# Antibody substitutions at a helical site on a sigma-70 domain protein

A lone tryptophan, set among leucines and arginines on a largely helical surface, distinguished the binding site. The target was an RNA polymerase sigma-70 domain-containing protein from Gammaproteobacteria, and the binder was an antibody Fv.

Target sequence: MLQDDDIAQSIDQWLSELTEKQPEVVIRRFGLRGHESSTLEDVGLEIGLTRERVRQIQVEGLKRLREILEKNGLSSESLFQ

Starting design: VH: QITLKESGPTLVKPTQTLTLTCTFSGFLFSIPFLAVSWIRQPPGKALEWLASILHSGSNSNNPSLKSRLTVTKDTSKNQVVLTMTNMDPVDTATYYCARAFDYSGGSWILDVWGQGTLVTVSS VL: DIQMTQSPSSLSTSVGDRVTITCRASQGIEEALAWYQQKPGKAPKLLIYAADVLESGVASRFSGSGSGTDFTFTISSLQPEDVATYFCQQGSGNRMTFGQGTKLEIK

A model of the two together, with the target as the first chain:
């Protein structure tokens, strides 16, 4: 329970470190924060970008999340001590 | 630094059950974009995906092997365990565990691999 | 299951040559294709994901392209340390399948 709450807060913080349209694309593609999962095409239609541009933003956003995760994952491990 | 390491027996007899443990460090397994996967490679042959276990504990298994495979996790020990029943000499392979990352909402890559452990199945 | 067919199964070429390896999926996978390098006795190493995205720390002579069912991996100028087996991989639908591999040698 407490560990699950800490992880949820960490995910929200990691999303907030994304820039431009990356958080919106990641949230919509993965169905986070109460959203249903959306296709690349549907996200593009909703935010005014092409499917390919949404794909690029998603890839860069997830690449950035992977970097943040590894940096803050070490910090999150220390929180459990 | 992210590491994964396979441990368990290197020699099993036919019909025995193989139990392998993946011990990892440098990441929190409870994060939703991550999974741990088991992959094997018979000597000189292609890689074969065996199973993956998600942060939630949900797993998926290679359908050709699913009756023989069980994957569990112990988050408190940073461990994932593979159990494979009814071993046969054709199951001789190097067994790897790897971190899987979901980069696109349903598309997984294996971005960090363990060194692998050779398991020989022989009388 | 989505089957991945790699071509060729082996390739022998010279240092400095351009190397091309192809991978075909049995059904469309959009850009969900990764390439791995495996040297003898070692674990595979991720080189490329999302068909054309170079993993951090990977040399720029490696590249990938393709979408749908047909994918290409290229080494622009073969180096001696590139002797390895190369695998494509798809990971859609919580399942993973690999190509059978391409063994690359230098002559």

All structures and all gains or losses in binding were computed, and none was checked by experiment. Residues were numbered sequentially along each chain.

In the starting model, the heavy-chain loops covered target Trp14, Phe30, Leu62, Leu65 and Leu69. Acidic antibody residues paired with target Arg51, Arg55 and Arg66. Each step modified the running best, and its substitutions were carried forward only if the variant ranked better.

## Step 1

Heavy-chain L28D, P32L and S104D with light-chain E55D gave a large predicted loss. Originally, heavy-chain Leu28 lay against target Ser76 and Phe80, heavy-chain Pro32 met target Ile11, and the heavy-chain Ser104 backbone bonded to target Arg29. Light-chain Glu55 paired with target Arg66. The variant could not be placed reliably, leaving the cause unresolved.

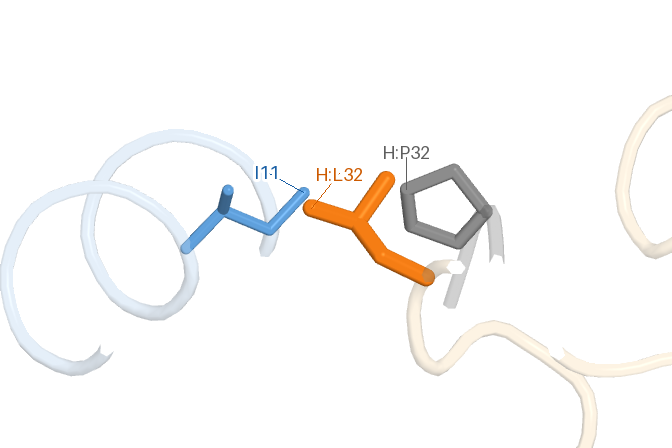
Heavy-chain P32L near target Ile11, overlaid on the earlier pose, with the old side chain gray, the new one orange and target residues blue. Dashes in these pictures mark polar contacts in a single prediction; the text counts only contacts that most of the models share.

## Step 2

Heavy-chain I109M and light-chain D52N left the ranking essentially unchanged. The salt bridge from light-chain Asp52 to target Arg55 became a hydrogen bond, suggesting that a neutral polar partner could serve there. Heavy-chain residue 109 only grazed target Arg66 in either form.

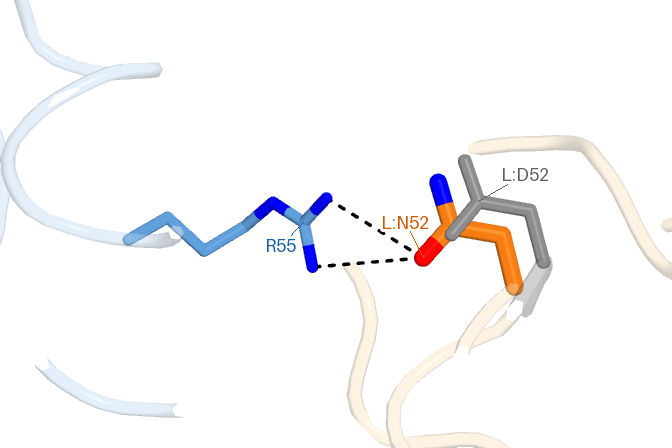
Light-chain D52N beside target Arg55.

## Step 3

With heavy-chain I31F and G105A, the design was predicted to bind far better and became the running best. Heavy-chain Phe31 retained the isoleucine's contacts with target Trp14 and Leu69 and also reached Leu65, probably filling that hydrophobic patch more completely. Heavy-chain Ala105 rested against target Arg29 and Phe30, whereas glycine had only brushed the latter. Neighboring heavy-chain Ser104 gained hydrogen bonds to target Arg29 and Gln58. Either substitution could have contributed.

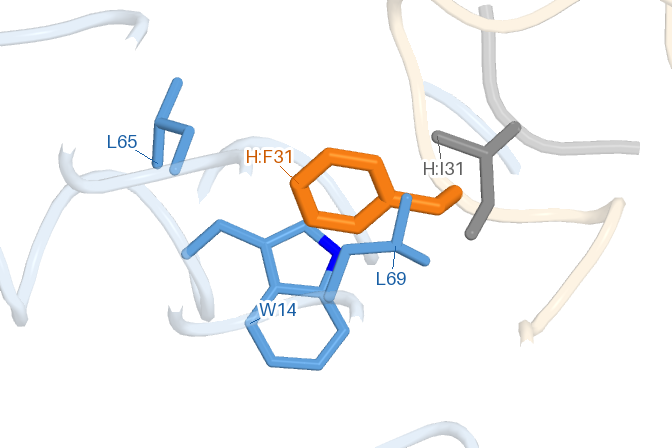
Heavy-chain I31F with target Trp14, Leu65 and Leu69.

## Step 4

Heavy-chain F27L, F31I and P32N with light-chain E31S ranked far worse. They removed the heavy-chain rings lying near target Gly73, against Trp14 and against Ile11, respectively, along with a light-chain charge paired with target Arg51. Lost packing and charge pairing were plausible causes, but no dependable pose emerged.

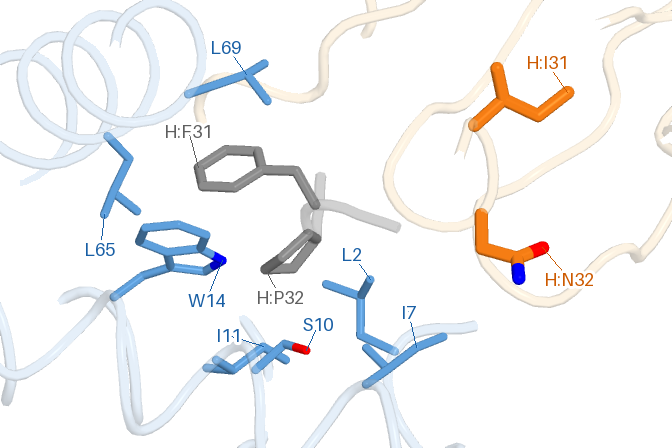
Heavy-chain F31I and P32N overlaid on the earlier pose, near target Ile11, Trp14, Leu65 and Leu69.

## Step 5

Combining heavy-chain F31I, A105G and I109V with light-chain E30D produced a much poorer predicted binder. The reversions at heavy-chain positions 31 and 105 gave up their packing against target Leu65, Arg29 and Phe30, and heavy-chain Ser104 lost its recently gained hydrogen bonds. The shorter light-chain Asp30 no longer formed a salt bridge with target Arg51. A new bridge from light-chain Glu31 to target Arg55 apparently did not compensate.

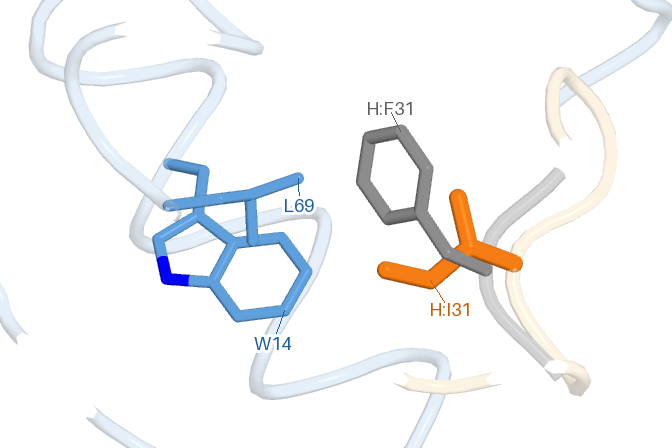
Heavy-chain F31I near target Trp14 and Leu69, with the old binder overlaid on the new pose.

## Step 6

Heavy-chain L28S and I109L made no appreciable difference to predicted binding. Heavy-chain Leu28 had leaned on target Trp14, Asn72 and Ser76, whereas serine only skimmed the surface, so that packing appeared dispensable. Heavy-chain Leu109 made marginal contact with target Arg66.

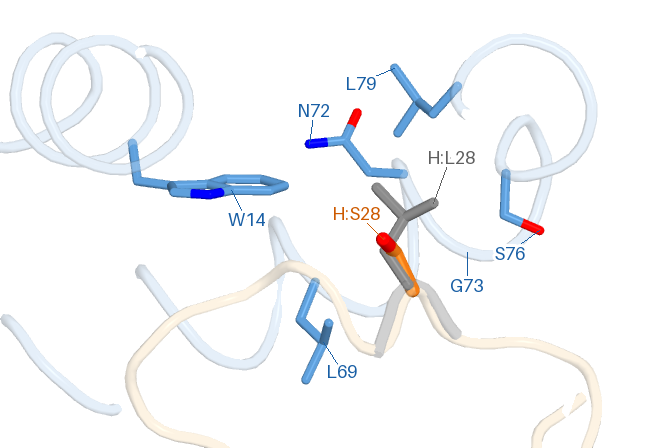
Heavy-chain L28S near target Trp14, Asn72 and Ser76.

## Step 7

Heavy-chain F27L and light-chain S56R were expected to hurt binding greatly. Heavy-chain Phe27 had only light contact with target Leu69 and Gly73, and light-chain Ser56 had no persistent partner. These contacts did not explain the loss, and the variant's placement was uncertain. Altered loop shape or added positive charge near an arginine-rich site might have contributed.

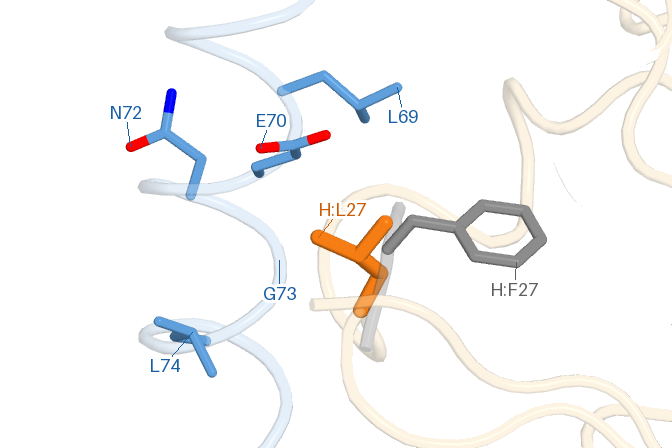
Heavy-chain F27L overlaid on the earlier pose, near target Leu69 and Gly73.

## Step 8

The variant with heavy-chain F31Y and light-chain V53I was predicted to bind worse. Heavy-chain Tyr31 stayed against target Leu69 but lost Trp14 and Leu65, perhaps because its hydroxyl suited the nonpolar patch poorly. Light-chain Ile53 preserved contact with target Val59, although adjacent light-chain Asp52 lost its salt bridge to target Arg55.

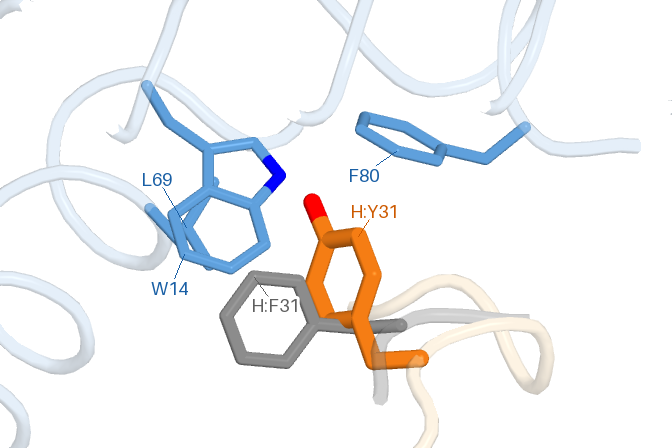
Heavy-chain F31Y near target Trp14, Leu69 and Phe80, with the old binder overlaid on the new pose.

## Step 9

Heavy-chain F101M and S104E brought a predicted loss. Heavy-chain Met101 met target Leu62 and Arg66 as phenylalanine had. Heavy-chain Glu104 kept the backbone bond to target Arg29 but lacked serine's side-chain bonds to Arg29 and Gln58. Glutamate may have been too long despite its complementary charge, and new contacts from heavy-chain Tyr103 did not offset the changes.

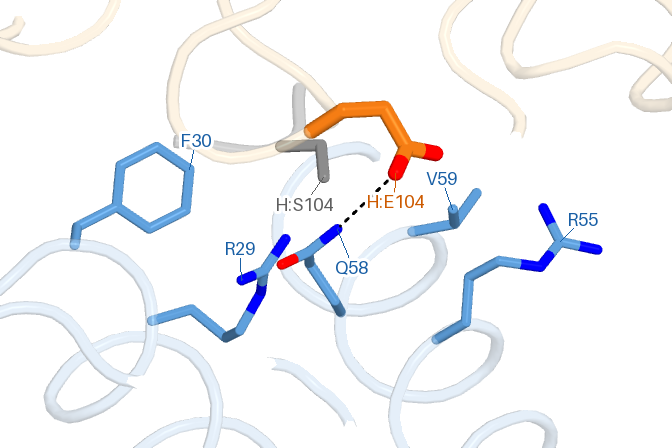
Heavy-chain S104E near target Arg29 and Gln58.

## Step 10

Heavy-chain Y103V with light-chain Y49K ranked much worse. The heavy-chain tyrosine had brushed target Gln58 and Leu62, and the light-chain tyrosine target Val59, Lys63 and Arg66. No trustworthy pose was obtained. The new lysine may have been repelled by those basic residues, or the rings may have supported the binding loops.

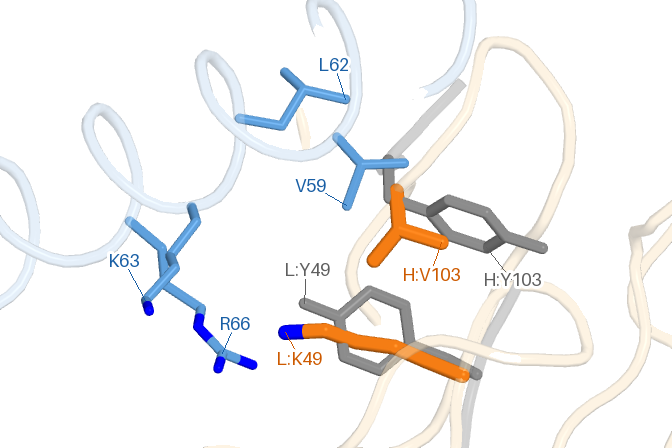
Light-chain Y49K and heavy-chain Y103V with target Val59, Leu62, Lys63 and Arg66.

## Step 11

Heavy-chain L28S with light-chain A32E, A50W and G91S yielded a predicted gain, and all four entered the running best. Light-chain Ala50 had scarcely reached the target, whereas tryptophan spread across target Arg55, Gln58 and Val59 and made a backbone hydrogen bond with Arg55. Heavy-chain Tyr103 gained a backbone bond to target Gln58, while heavy-chain Ser104 lost its bond to that residue and its backbone bond to target Arg29.

Light-chain positions 32 and 91 had no lasting target contact, and heavy-chain Ser28 gave up leucine's packing. The broad indole ring was the likeliest contributor, though it was not tested alone.

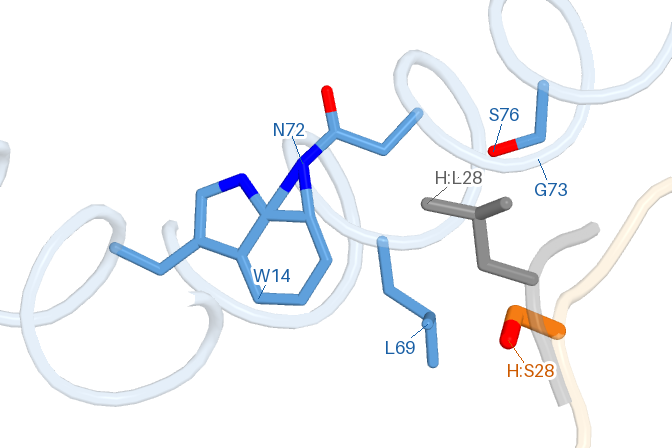
Heavy-chain L28S near target Trp14, Leu69 and Ser76.

## Step 12

Heavy-chain F33W and Y103A made a far poorer predicted binder. Heavy-chain Trp33 added contacts with target Leu32 and Leu65 to that with Phe30, and heavy-chain Ala103 kept the backbone bond to target Gln58. The contacts therefore did not account for the loss. Crowding or reduced loop support remained possible.

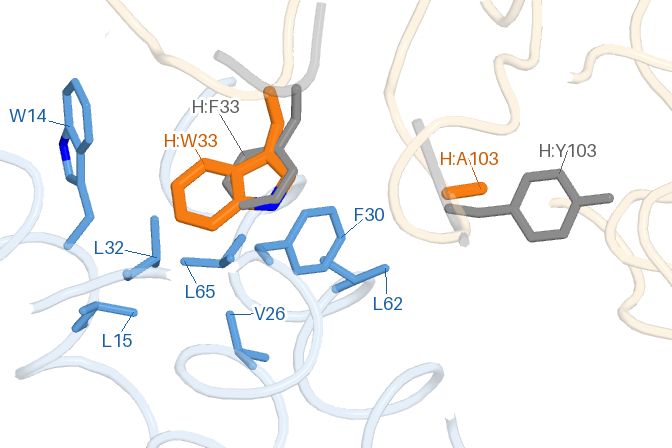
Heavy-chain F33W and Y103A with target Phe30, Leu32, Leu62 and Leu65.

## Step 13

Together, heavy-chain G26S and Y103F and light-chain V53L and L54I were expected to hurt binding. Heavy-chain Phe103 kept the bond to target Gln58 and reached Leu62, but the pose shifted and heavy-chain Phe101 lost that same leucine. The other substituted positions changed little in their contacts, so the rearrangement may have mattered more.

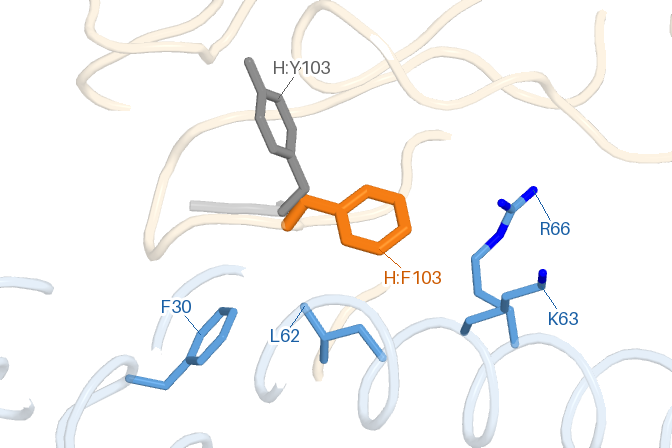
Heavy-chain Y103F near target Phe30, Leu62 and Arg66.

## Step 14

Heavy-chain I109W and light-chain E55D led to a large predicted loss. Light-chain Asp55 retained the salt bridge to target Arg66, while heavy-chain Trp109 found no stable target partner. Heavy-chain Ser104 lost its hydrogen bond to target Arg29, but polar contacts formed elsewhere, leaving the size of the loss unexplained.

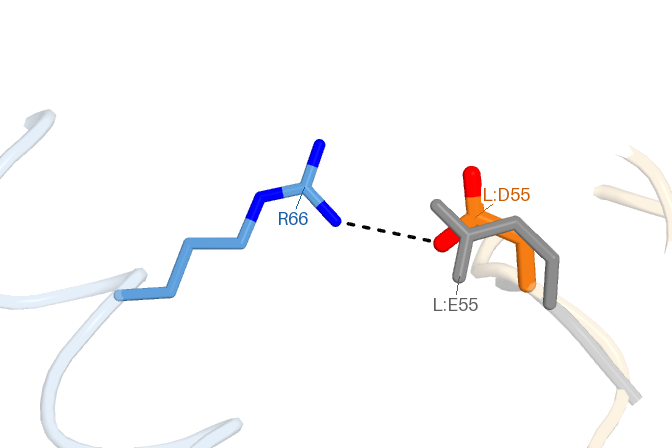
Light-chain E55D beside target Arg66.

## Step 15

Heavy-chain A105Q and W108Y ranked better and joined the running best. Where alanine had offered only packing, heavy-chain Gln105 hydrogen-bonded to the side chain of target Arg29 and the backbones of Arg29 and Ser38. Its long, neutral amide seemed suited to this polar edge. Heavy-chain Phe27 also settled against target Leu69, and heavy-chain Pro32 against target Trp14. Heavy-chain residue 108 had no consistent target contact, although an indirect contribution was possible.

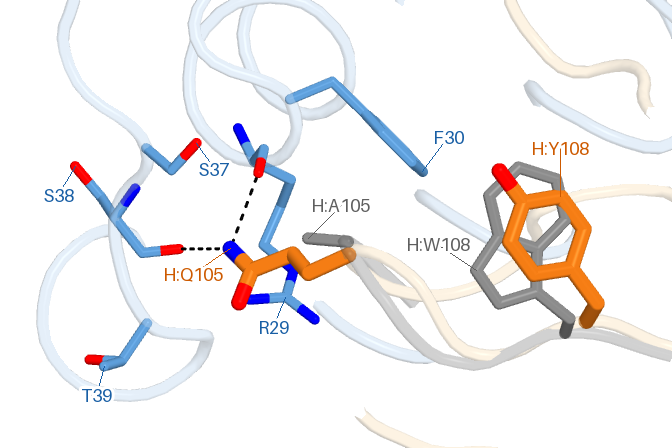
Heavy-chain A105Q and W108Y with target Arg29, Phe30 and Ser38.

## Step 16

Heavy-chain F31I and Q105G with light-chain E32A and W50A gave a design predicted to bind far worse. Heavy-chain Ile31 lost target Trp14 and Leu65, and heavy-chain Gly105 lacked glutamine's hydrogen bonds. Light-chain Ala50 no longer covered target Leu40, Gln58 and Val59, and the pose moved. This supported the joint value of the replaced side chains without separating their effects.

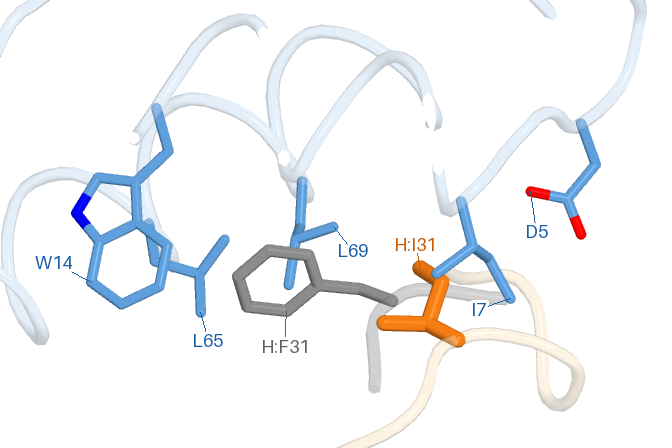
Heavy-chain F31I with target Ile7, Trp14, Leu65 and Leu69.

## Final design and target preferences

The design from step 15 was the overall best and ranked far better than the start. It carried heavy-chain L28S, I31F, G105Q and W108Y with light-chain A32E, A50W and G91S, and its interface was modelled with confidence.

Final design: VH: QITLKESGPTLVKPTQTLTLTCTFSGFSFSFPFLAVSWIRQPPGKALEWLASILHSGSNSNNPSLKSRLTVTKDTSKNQVVLTMTNMDPVDTATYYCARAFDYSQGSYILDVWGQGTLVTVSS VL: DIQMTQSPSSLSTSVGDRVTITCRASQGIEEELAWYQQKPGKAPKLLIYWADVLESGVASRFSGSGSGTDFTFTISSLQPEDVATYFCQQSSGNRMTFGQGTKLEIK

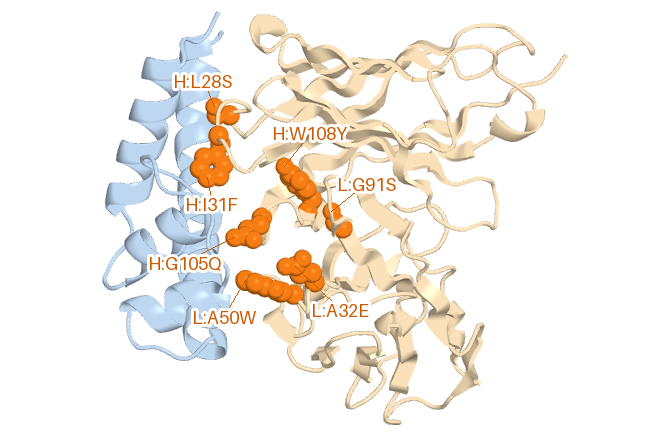
The final complex, with the target pale blue, the binder pale orange and side chains differing from the start as orange spheres.

The predictions favored aromatic packing bordered by polar contacts. Phenylalanine at heavy-chain 31 suited target Trp14, Leu65 and Leu69, with heavy-chain Phe33 and Phe101 extending the cover over target Phe30 and Leu62. Tryptophan at light-chain 50 suited the surface around target Arg55 and Val59. Near target Arg29, the preferred heavy-chain residues were a small serine at 104 and a longer glutamine at 105. Light-chain Glu31, Asp52 and Glu55 paired with target Arg51, Arg55 and Arg66, respectively, and heavy-chain Asp111 shared the last. Asparagine appeared tolerable at light-chain 52, as did serine at heavy-chain 28.

The predictions disfavored variants with isoleucine or tyrosine at heavy-chain 31, replacements of heavy-chain Phe27, Pro32 or Tyr103, or an acid at heavy-chain 104. Variants with shortened light-chain glutamates or added light-chain positive charges also ranked worse. Because every substitution was made alongside others, these single-position preferences remained inferences.